The target was a BAG family molecular chaperone regulator 1-like protein from the mammalian group Euarchontoglires, possibly a single domain of it. Its site was a helical surface combining acidic, hydrophobic and basic patches, and the binder was a 63-residue minibinder. All structures and outcomes described here were predicted by a model, and none was measured.

Target sequence: IGEKSNPEEEVELKKLKNLEKSVEKIADHLKELKKELTGIQQGFLYKELQAEALCKLDRKVKATIEQCMKILEEIDTMILPENFKDNRLKRKGLVKKVQAFSAECDTVEENICQETEWLQSTKLALAE

Starting binder sequence: SPEARRLLEEAAELAGKSPDARELFEDAVRQIAANAGVLSSERIIARLQRLVIHPELAIKYDN

Substitutions were made in the binder, and each design was compared with the parent sequence, the highest-ranked one up to that point.

## Design 1: position 47

The first substitution was Arg47 to Gln, in helix 3. The arginine formed salt bridges with target Glu109 and Glu110 and a hydrogen bond to the backbone of target Asp106.

The design ranked far worse and could not be placed reliably on the target. The starting sequence may have depended on a positive charge facing this acidic cluster.

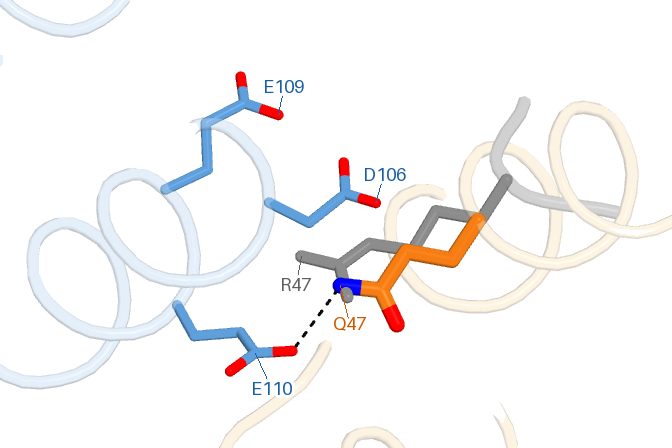
Arg47 to Gln near target Asp106, Glu109 and Glu110, with the old side chain gray, the new one orange and target residues blue. Throughout, dashed lines are the polar contacts of just the one model drawn; the text counts only contacts that most of the models share.

## Design 2: positions 24, 50 and 58

This design combined Leu24 to Phe, Arg50 to Asn and Ala58 to Glu. Leu24 rested against target Gln99, which Ala58 only grazed. Arg50 lay along target Ile65 and Met69 and paired with Asp106.

It ranked far worse, with no dependable binding mode. Asparagine lacks arginine's reach and charge, a plausible cause, although the three effects could not be separated.

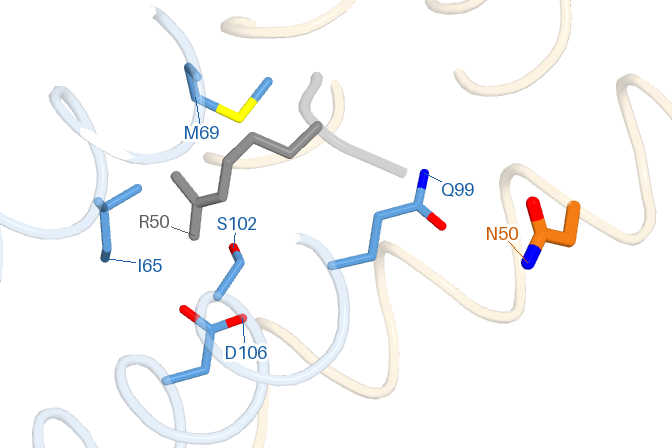
Arg50 to Asn, overlaid on the parent pose, near target Ile65, Met69 and Asp106.

## Design 3: position 35

Asn35 to Lys replaced a helix 2 residue that hydrogen-bonded to target Glu110 and Gln114.

The result ranked far worse. Lysine still touched Glu110, but lost the hydrogen bonds and formed no salt bridge. A short, neutral amide apparently fitted this spot better.

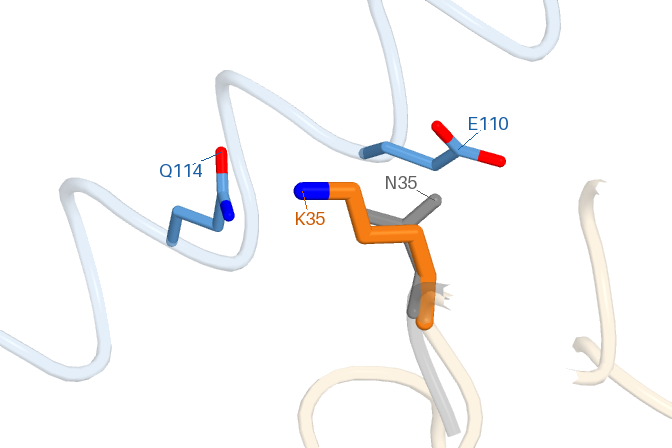
Asn35 to Lys beside target Glu110 and Gln114.

## Design 4: position 57

Leu57 to Thr altered a helix 3 side chain that lay against target Leu72.

This design ranked far worse, and its position on the target was uncertain. Threonine is smaller, more polar and less favorable in helices, so it probably supported this hydrophobic contact poorly.

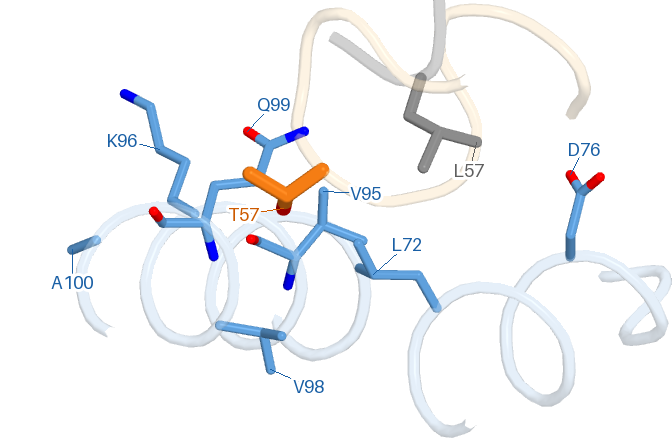
Leu57 to Thr, overlaid on the parent pose, near target Leu72, Asp76 and Val95.

## Design 5: positions 50, 54 and 63

Arg50 to Leu, His54 to Val and Asn63 to Glu were made together. Arg50 paired with target Asp106, His54 touched target Met69 and hydrogen-bonded to Gln99, and Asn63 brushed target Arg88.

The combination ranked far worse and yielded no reliable complex. Leucine and valine cannot form side-chain salt bridges or hydrogen bonds, which may have mattered, but no substitution was isolated.

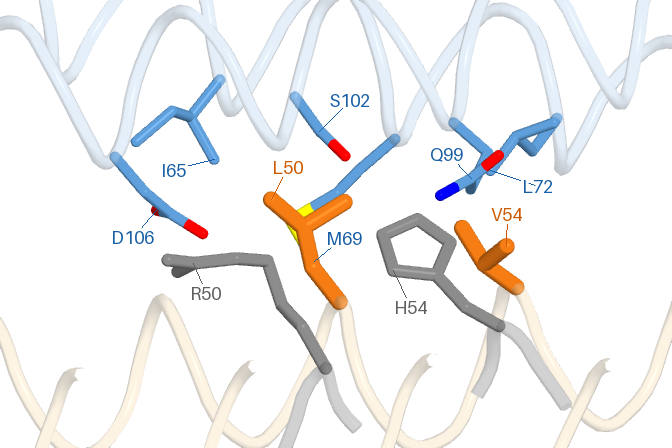
His54 to Val and Arg50 to Leu near target Ile65, Met69, Gln99 and Asp106.

## Design 6: position 57

Leu57 to Ser again changed the residue that met target Leu72.

Serine ranked far worse, leaving the binding mode unresolved. Together with threonine, it suggested that this position needed a sizeable nonpolar side chain.

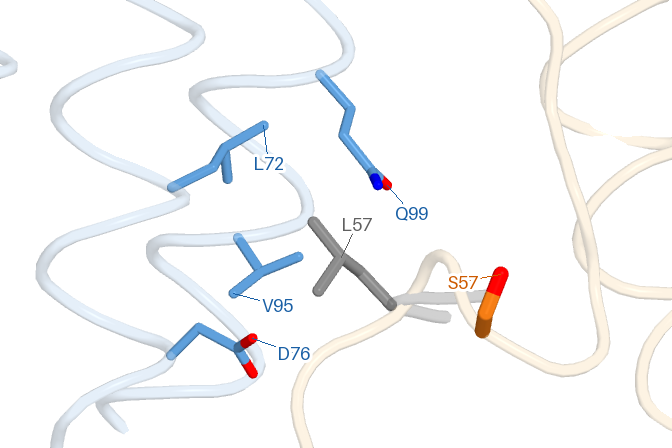
Leu57 to Ser, overlaid on the parent pose, near target Leu72 and Val95.

## Design 7: position 54

His54 to Arg was made alone. The histidine, in helix 3, contacted target Met69 and hydrogen-bonded to Gln99.

The design ranked far worse, and no trustworthy pose emerged. A long, charged side chain may have been hard to accommodate between these uncharged target residues.

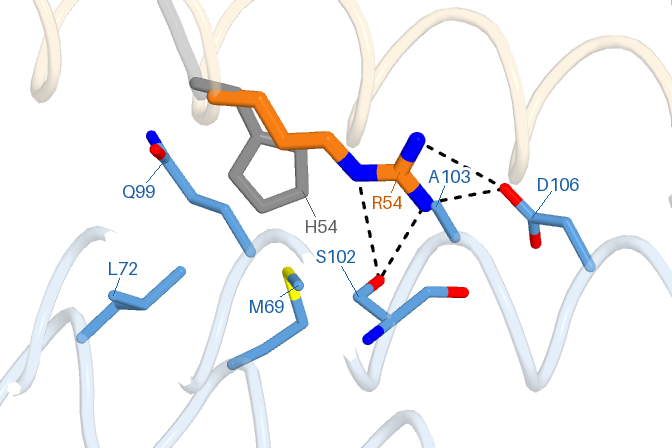
His54 to Arg near target Met69, Gln99 and Ser102.

## Design 8: positions 43, 47 and 63

The substitutions were Arg43 to His, Arg47 to Asn and Asn63 to Gln. Arg43 formed salt bridges with target Asp58 and Glu109, and Arg47 with Glu109 and Glu110. Asn63 made only glancing contact with target Arg88.

Together they ranked far worse, without a convincing placement. Removing both arginines from the acidic patch was a likely cause, though individual contributions were unknown.

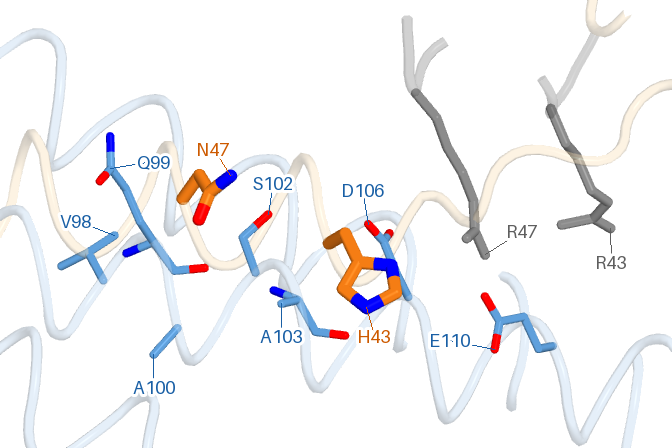
Arg47 to Asn and Arg43 to His, overlaid on the parent pose, with target Ala103, Asp106 and Glu110.

## Design 9: positions 2, 43 and 47

Pro2 to Arg accompanied Arg43 to Lys and Arg47 to Gln. Pro2, in helix 1, had no consistent target contact, while the arginines engaged target Asp58, Glu109 and Glu110.

This design ranked far worse and had no reliable pose. Gln47 alone had done the same, so little could be inferred about the other substitutions.

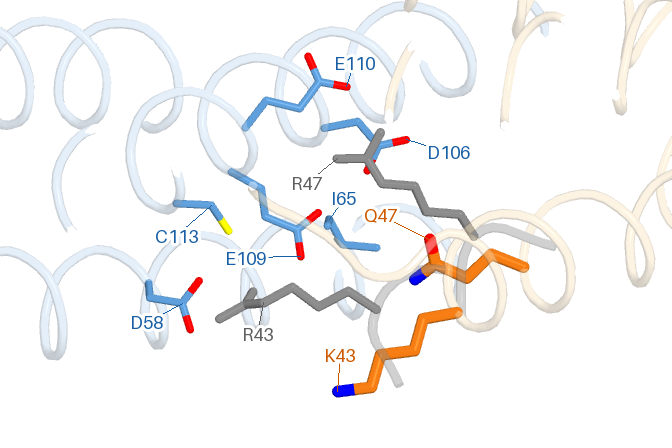
Arg47 to Gln and Arg43 to Lys, overlaid on the parent pose, near target Asp58, Glu109 and Glu110.

## Design 10: position 31

Gln31 to Arg changed a helix 2 residue that hydrogen-bonded to target Thr107 and touched Glu110.

The design ranked better and became the parent sequence. Arg31 kept the bond to Thr107, reached the backbone of target Ala103 and formed a salt bridge with Glu110. Binder Val38 gained contact with target Glu117, while binder Asn35 lost its hydrogen bond to Glu110. A long, positive side chain probably complemented the acidic surface better than glutamine.

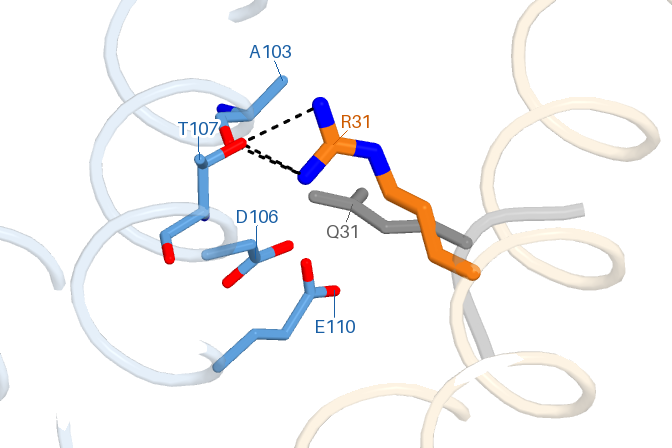
Gln31 to Arg near target Ala103, Thr107 and Glu110.

## Design 11: position 61

Tyr61 to Trp replaced a helix 3 residue that hydrogen-bonded to target Asp76 and leaned against Arg91.

Tryptophan ranked far worse, and the complex was poorly defined. Its larger ring, lacking the hydroxyl, may have been unable to satisfy both partners.

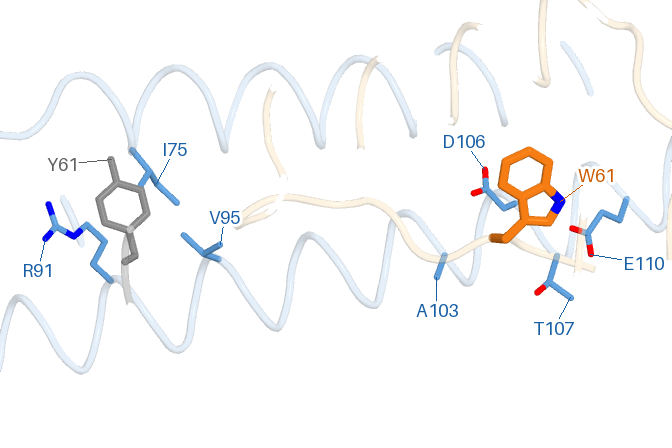
Tyr61 to Trp, overlaid on the parent pose, with target Ile75, Arg91 and Val95.

## Design 12: position 47

Arg47 to Gln was repeated with binder Arg31 present. Arg47 still engaged target Asp106, Glu109 and Glu110.

Once more the design ranked far worse and lacked a dependable pose. The added arginine apparently did not make up for the lost salt bridges.

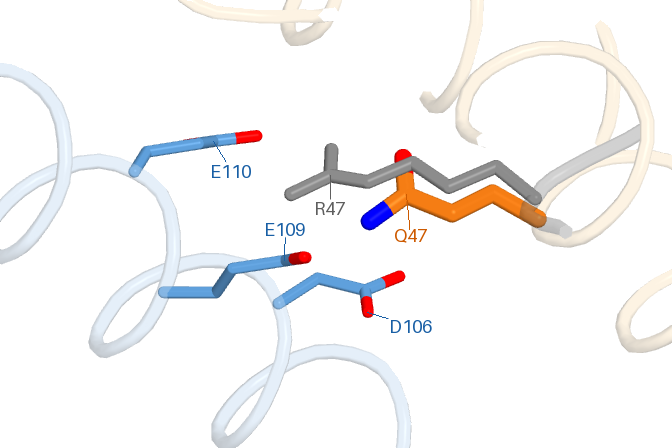
Arg47 to Gln, overlaid on the parent pose, near target Asp106, Glu109 and Glu110.

## Design 13: position 61

Tyr61 to Arg exchanged the ring that bridged target Asp76 and Arg91.

It ranked far worse, with no credible placement. Arginine could in principle pair with Asp76, but would also bring like charge toward Arg91. Both replacements suggested a need for tyrosine's particular shape and hydroxyl.

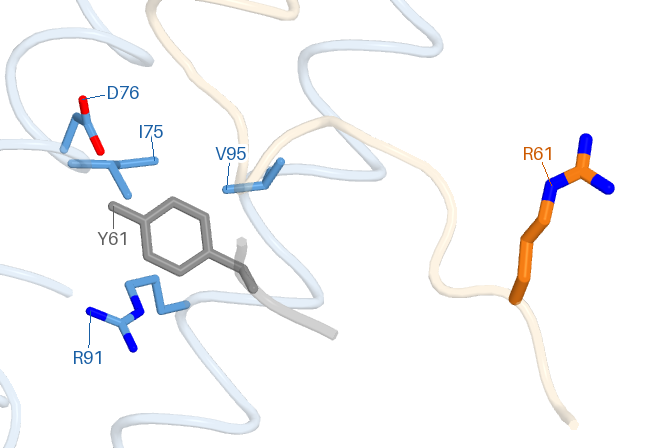
Tyr61 to Arg, overlaid on the parent pose, near target Asp76, Arg91 and Val95.

## Design 14: position 62

Asp62 to Ala changed a residue in the C-terminal loop that formed a salt bridge with target Lys92.

This design ranked better and was carried forward as the parent sequence. Ala62 hydrogen-bonded to Lys92 through its backbone. The salt bridge was evidently dispensable, although the contacts did not clearly explain the gain.

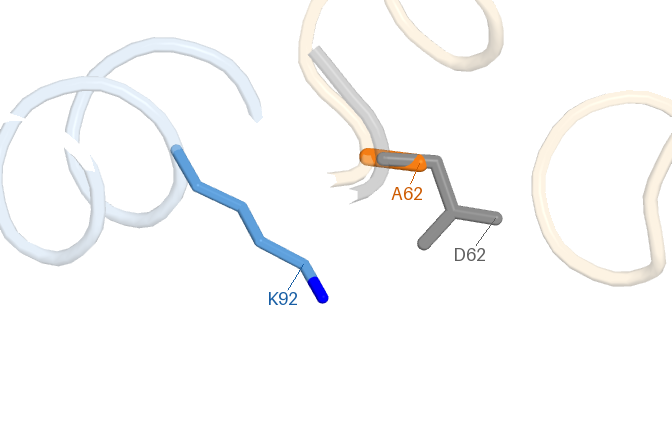
Asp62 to Ala beside target Lys92.

## Design 15: position 47

Arg47 to Gln was next made alongside binder Arg31 and Ala62. The arginine had retained its contacts with target Asp106, Glu109 and Glu110.

The design ranked worse, though by less than before. Gln47 touched Asp106 and hydrogen-bonded to both glutamates. Binder Arg31 traded its bonds to target Ala103 and Thr107 for a salt bridge with Asp106, while binder Asn35 and Leu39 gained interactions with Glu110. This rearrangement seemed to compensate only partly for the lost charge.

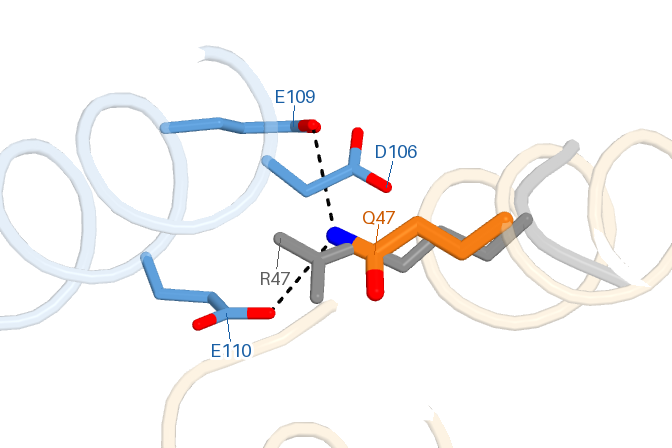
Arg47 to Gln beside target Asp106, Glu109 and Glu110.

## Design 16: positions 47, 54 and 55

Arg47 to Gln was combined with His54 to Asn and Pro55 to Leu, all in helix 3. Arg47 faced the acidic cluster, His54 contacted target Met69 and Gln99, and Pro55 had no lasting target contact.

The combination ranked better and became the parent sequence. The rearrangement around Gln47 recurred, Asn54 bonded to Gln99 but no longer touched Met69, and Leu55 made no consistent contact. Since Gln47 alone had ranked worse, the gain presumably came from position 54, position 55 or both.

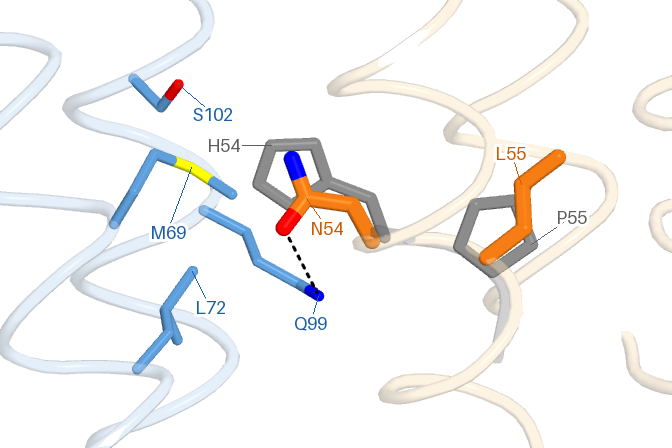
His54 to Asn and Pro55 to Leu near target Met69, Gln99 and Ser102.

## Design 17: position 54

Asn54 to His reversed one of those substitutions. The asparagine had hydrogen-bonded to target Gln99 through both side chain and backbone.

The ranking was essentially unchanged, and the parent sequence was kept. His54 retained the backbone bond, regained target Met69 and bonded to Ser102, while binder Leu24 lost contact with Gln99. This design differed from design 15 only by Leu55, which pointed to that substitution as the source of the previous gain. Proline lacks a backbone amide hydrogen, so replacing it may have steadied helix 3.

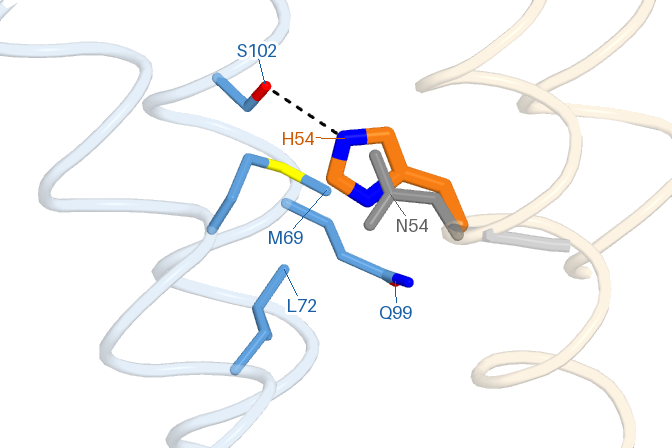
Asn54 to His near target Met69, Gln99 and Ser102.

## Design 18: positions 20, 35 and 38

This design carried Asp20 to Ile, Asn35 to Asp and Val38 to Ile. Asp20 paired with target Lys96, Asn35 bonded to target Glu110 and Gln114, and Val38, in a loop, touched target Cys113, Gln114 and Glu117.

It ranked far worse. Ile20 lost the salt bridge, Asp35 placed negative charge near Glu110, and Ile38 no longer met Glu117. Binder Gln47 and Asn54 also lost hydrogen bonds, and Leu24 left target Gln99. Repulsion and lost polar contacts probably contributed, but no single cause was established.

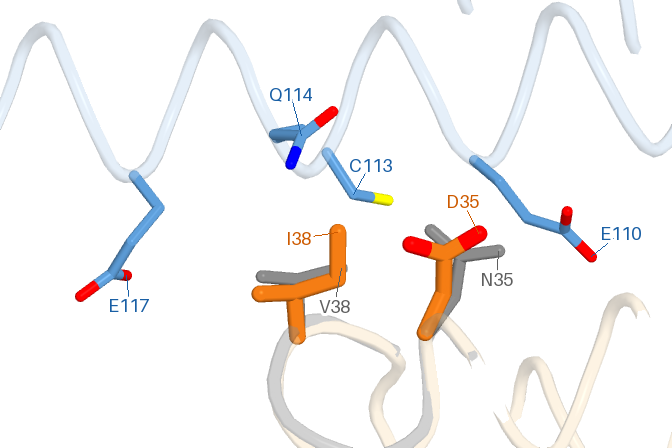
Val38 to Ile and Asn35 to Asp near target Glu110, Cys113, Gln114 and Glu117.

## Design 19: positions 24, 33 and 47

Leu24 to Met and Ala33 to Ser were paired with Gln47 to Arg. Leu24 touched target Gln99, Ala33 had no regular contact, and Gln47 bonded to target Glu109 and Glu110.

The design ranked about level with the parent sequence, which was retained. Arg47 recovered its salt bridges, and binder Arg31, Asn35 and Leu39 reverted to their earlier arrangement. Met24 only skimmed Gln99, and Ser33 stayed off the interface. Either residue now seemed workable at position 47, although the accompanying substitutions could have masked a difference.

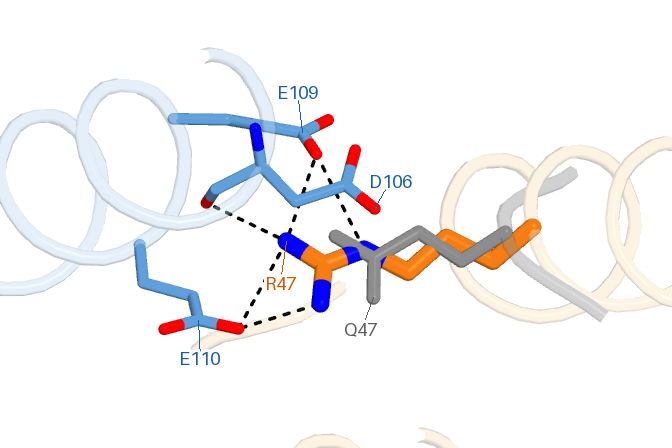
Gln47 to Arg beside target Asp106, Glu109 and Glu110.

## Final design and target preferences

Design 16 was the best overall, ranking far better than the start with a confidently predicted interface. It carried Gln31 to Arg, Arg47 to Gln, His54 to Asn, Pro55 to Leu and Asp62 to Ala.

Final binder sequence: SPEARRLLEEAAELAGKSPDARELFEDAVRRIAANAGVLSSERIIAQLQRLVINLELAIKYAN

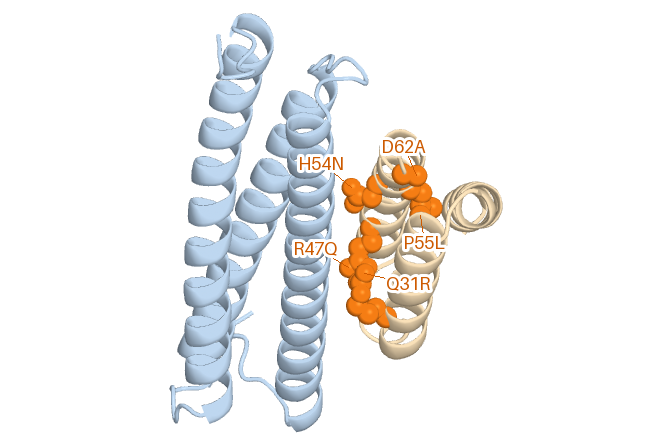
The final complex, with the target pale blue, the binder pale orange and side chains that differ from the start shown as orange spheres.

The predictions favored positive charge facing target Asp58, Asp106, Glu109 and Glu110, supplied by binder Arg31, Arg43 and Arg50, although the last two were changed only in combinations. Arginine was the safer choice at binder position 47, where glutamine held up only once Arg31, Ala62 and Leu55 were present. Position 35 favored neutral asparagine, and designs with either charge there ranked far worse.

Further along the site, the predictions favored compact, polar histidine or asparagine at binder position 54 beside target Gln99, hydrophobic Leu57 against target Leu72, and Tyr61 between target Asp76 and Arg91. They also preferred leucine to proline at position 55, and alanine to aspartate at position 62. They argued against arginine at 54, small polar residues at 57, tryptophan or arginine at 61, and stripping arginines from the face that met the acidic patch.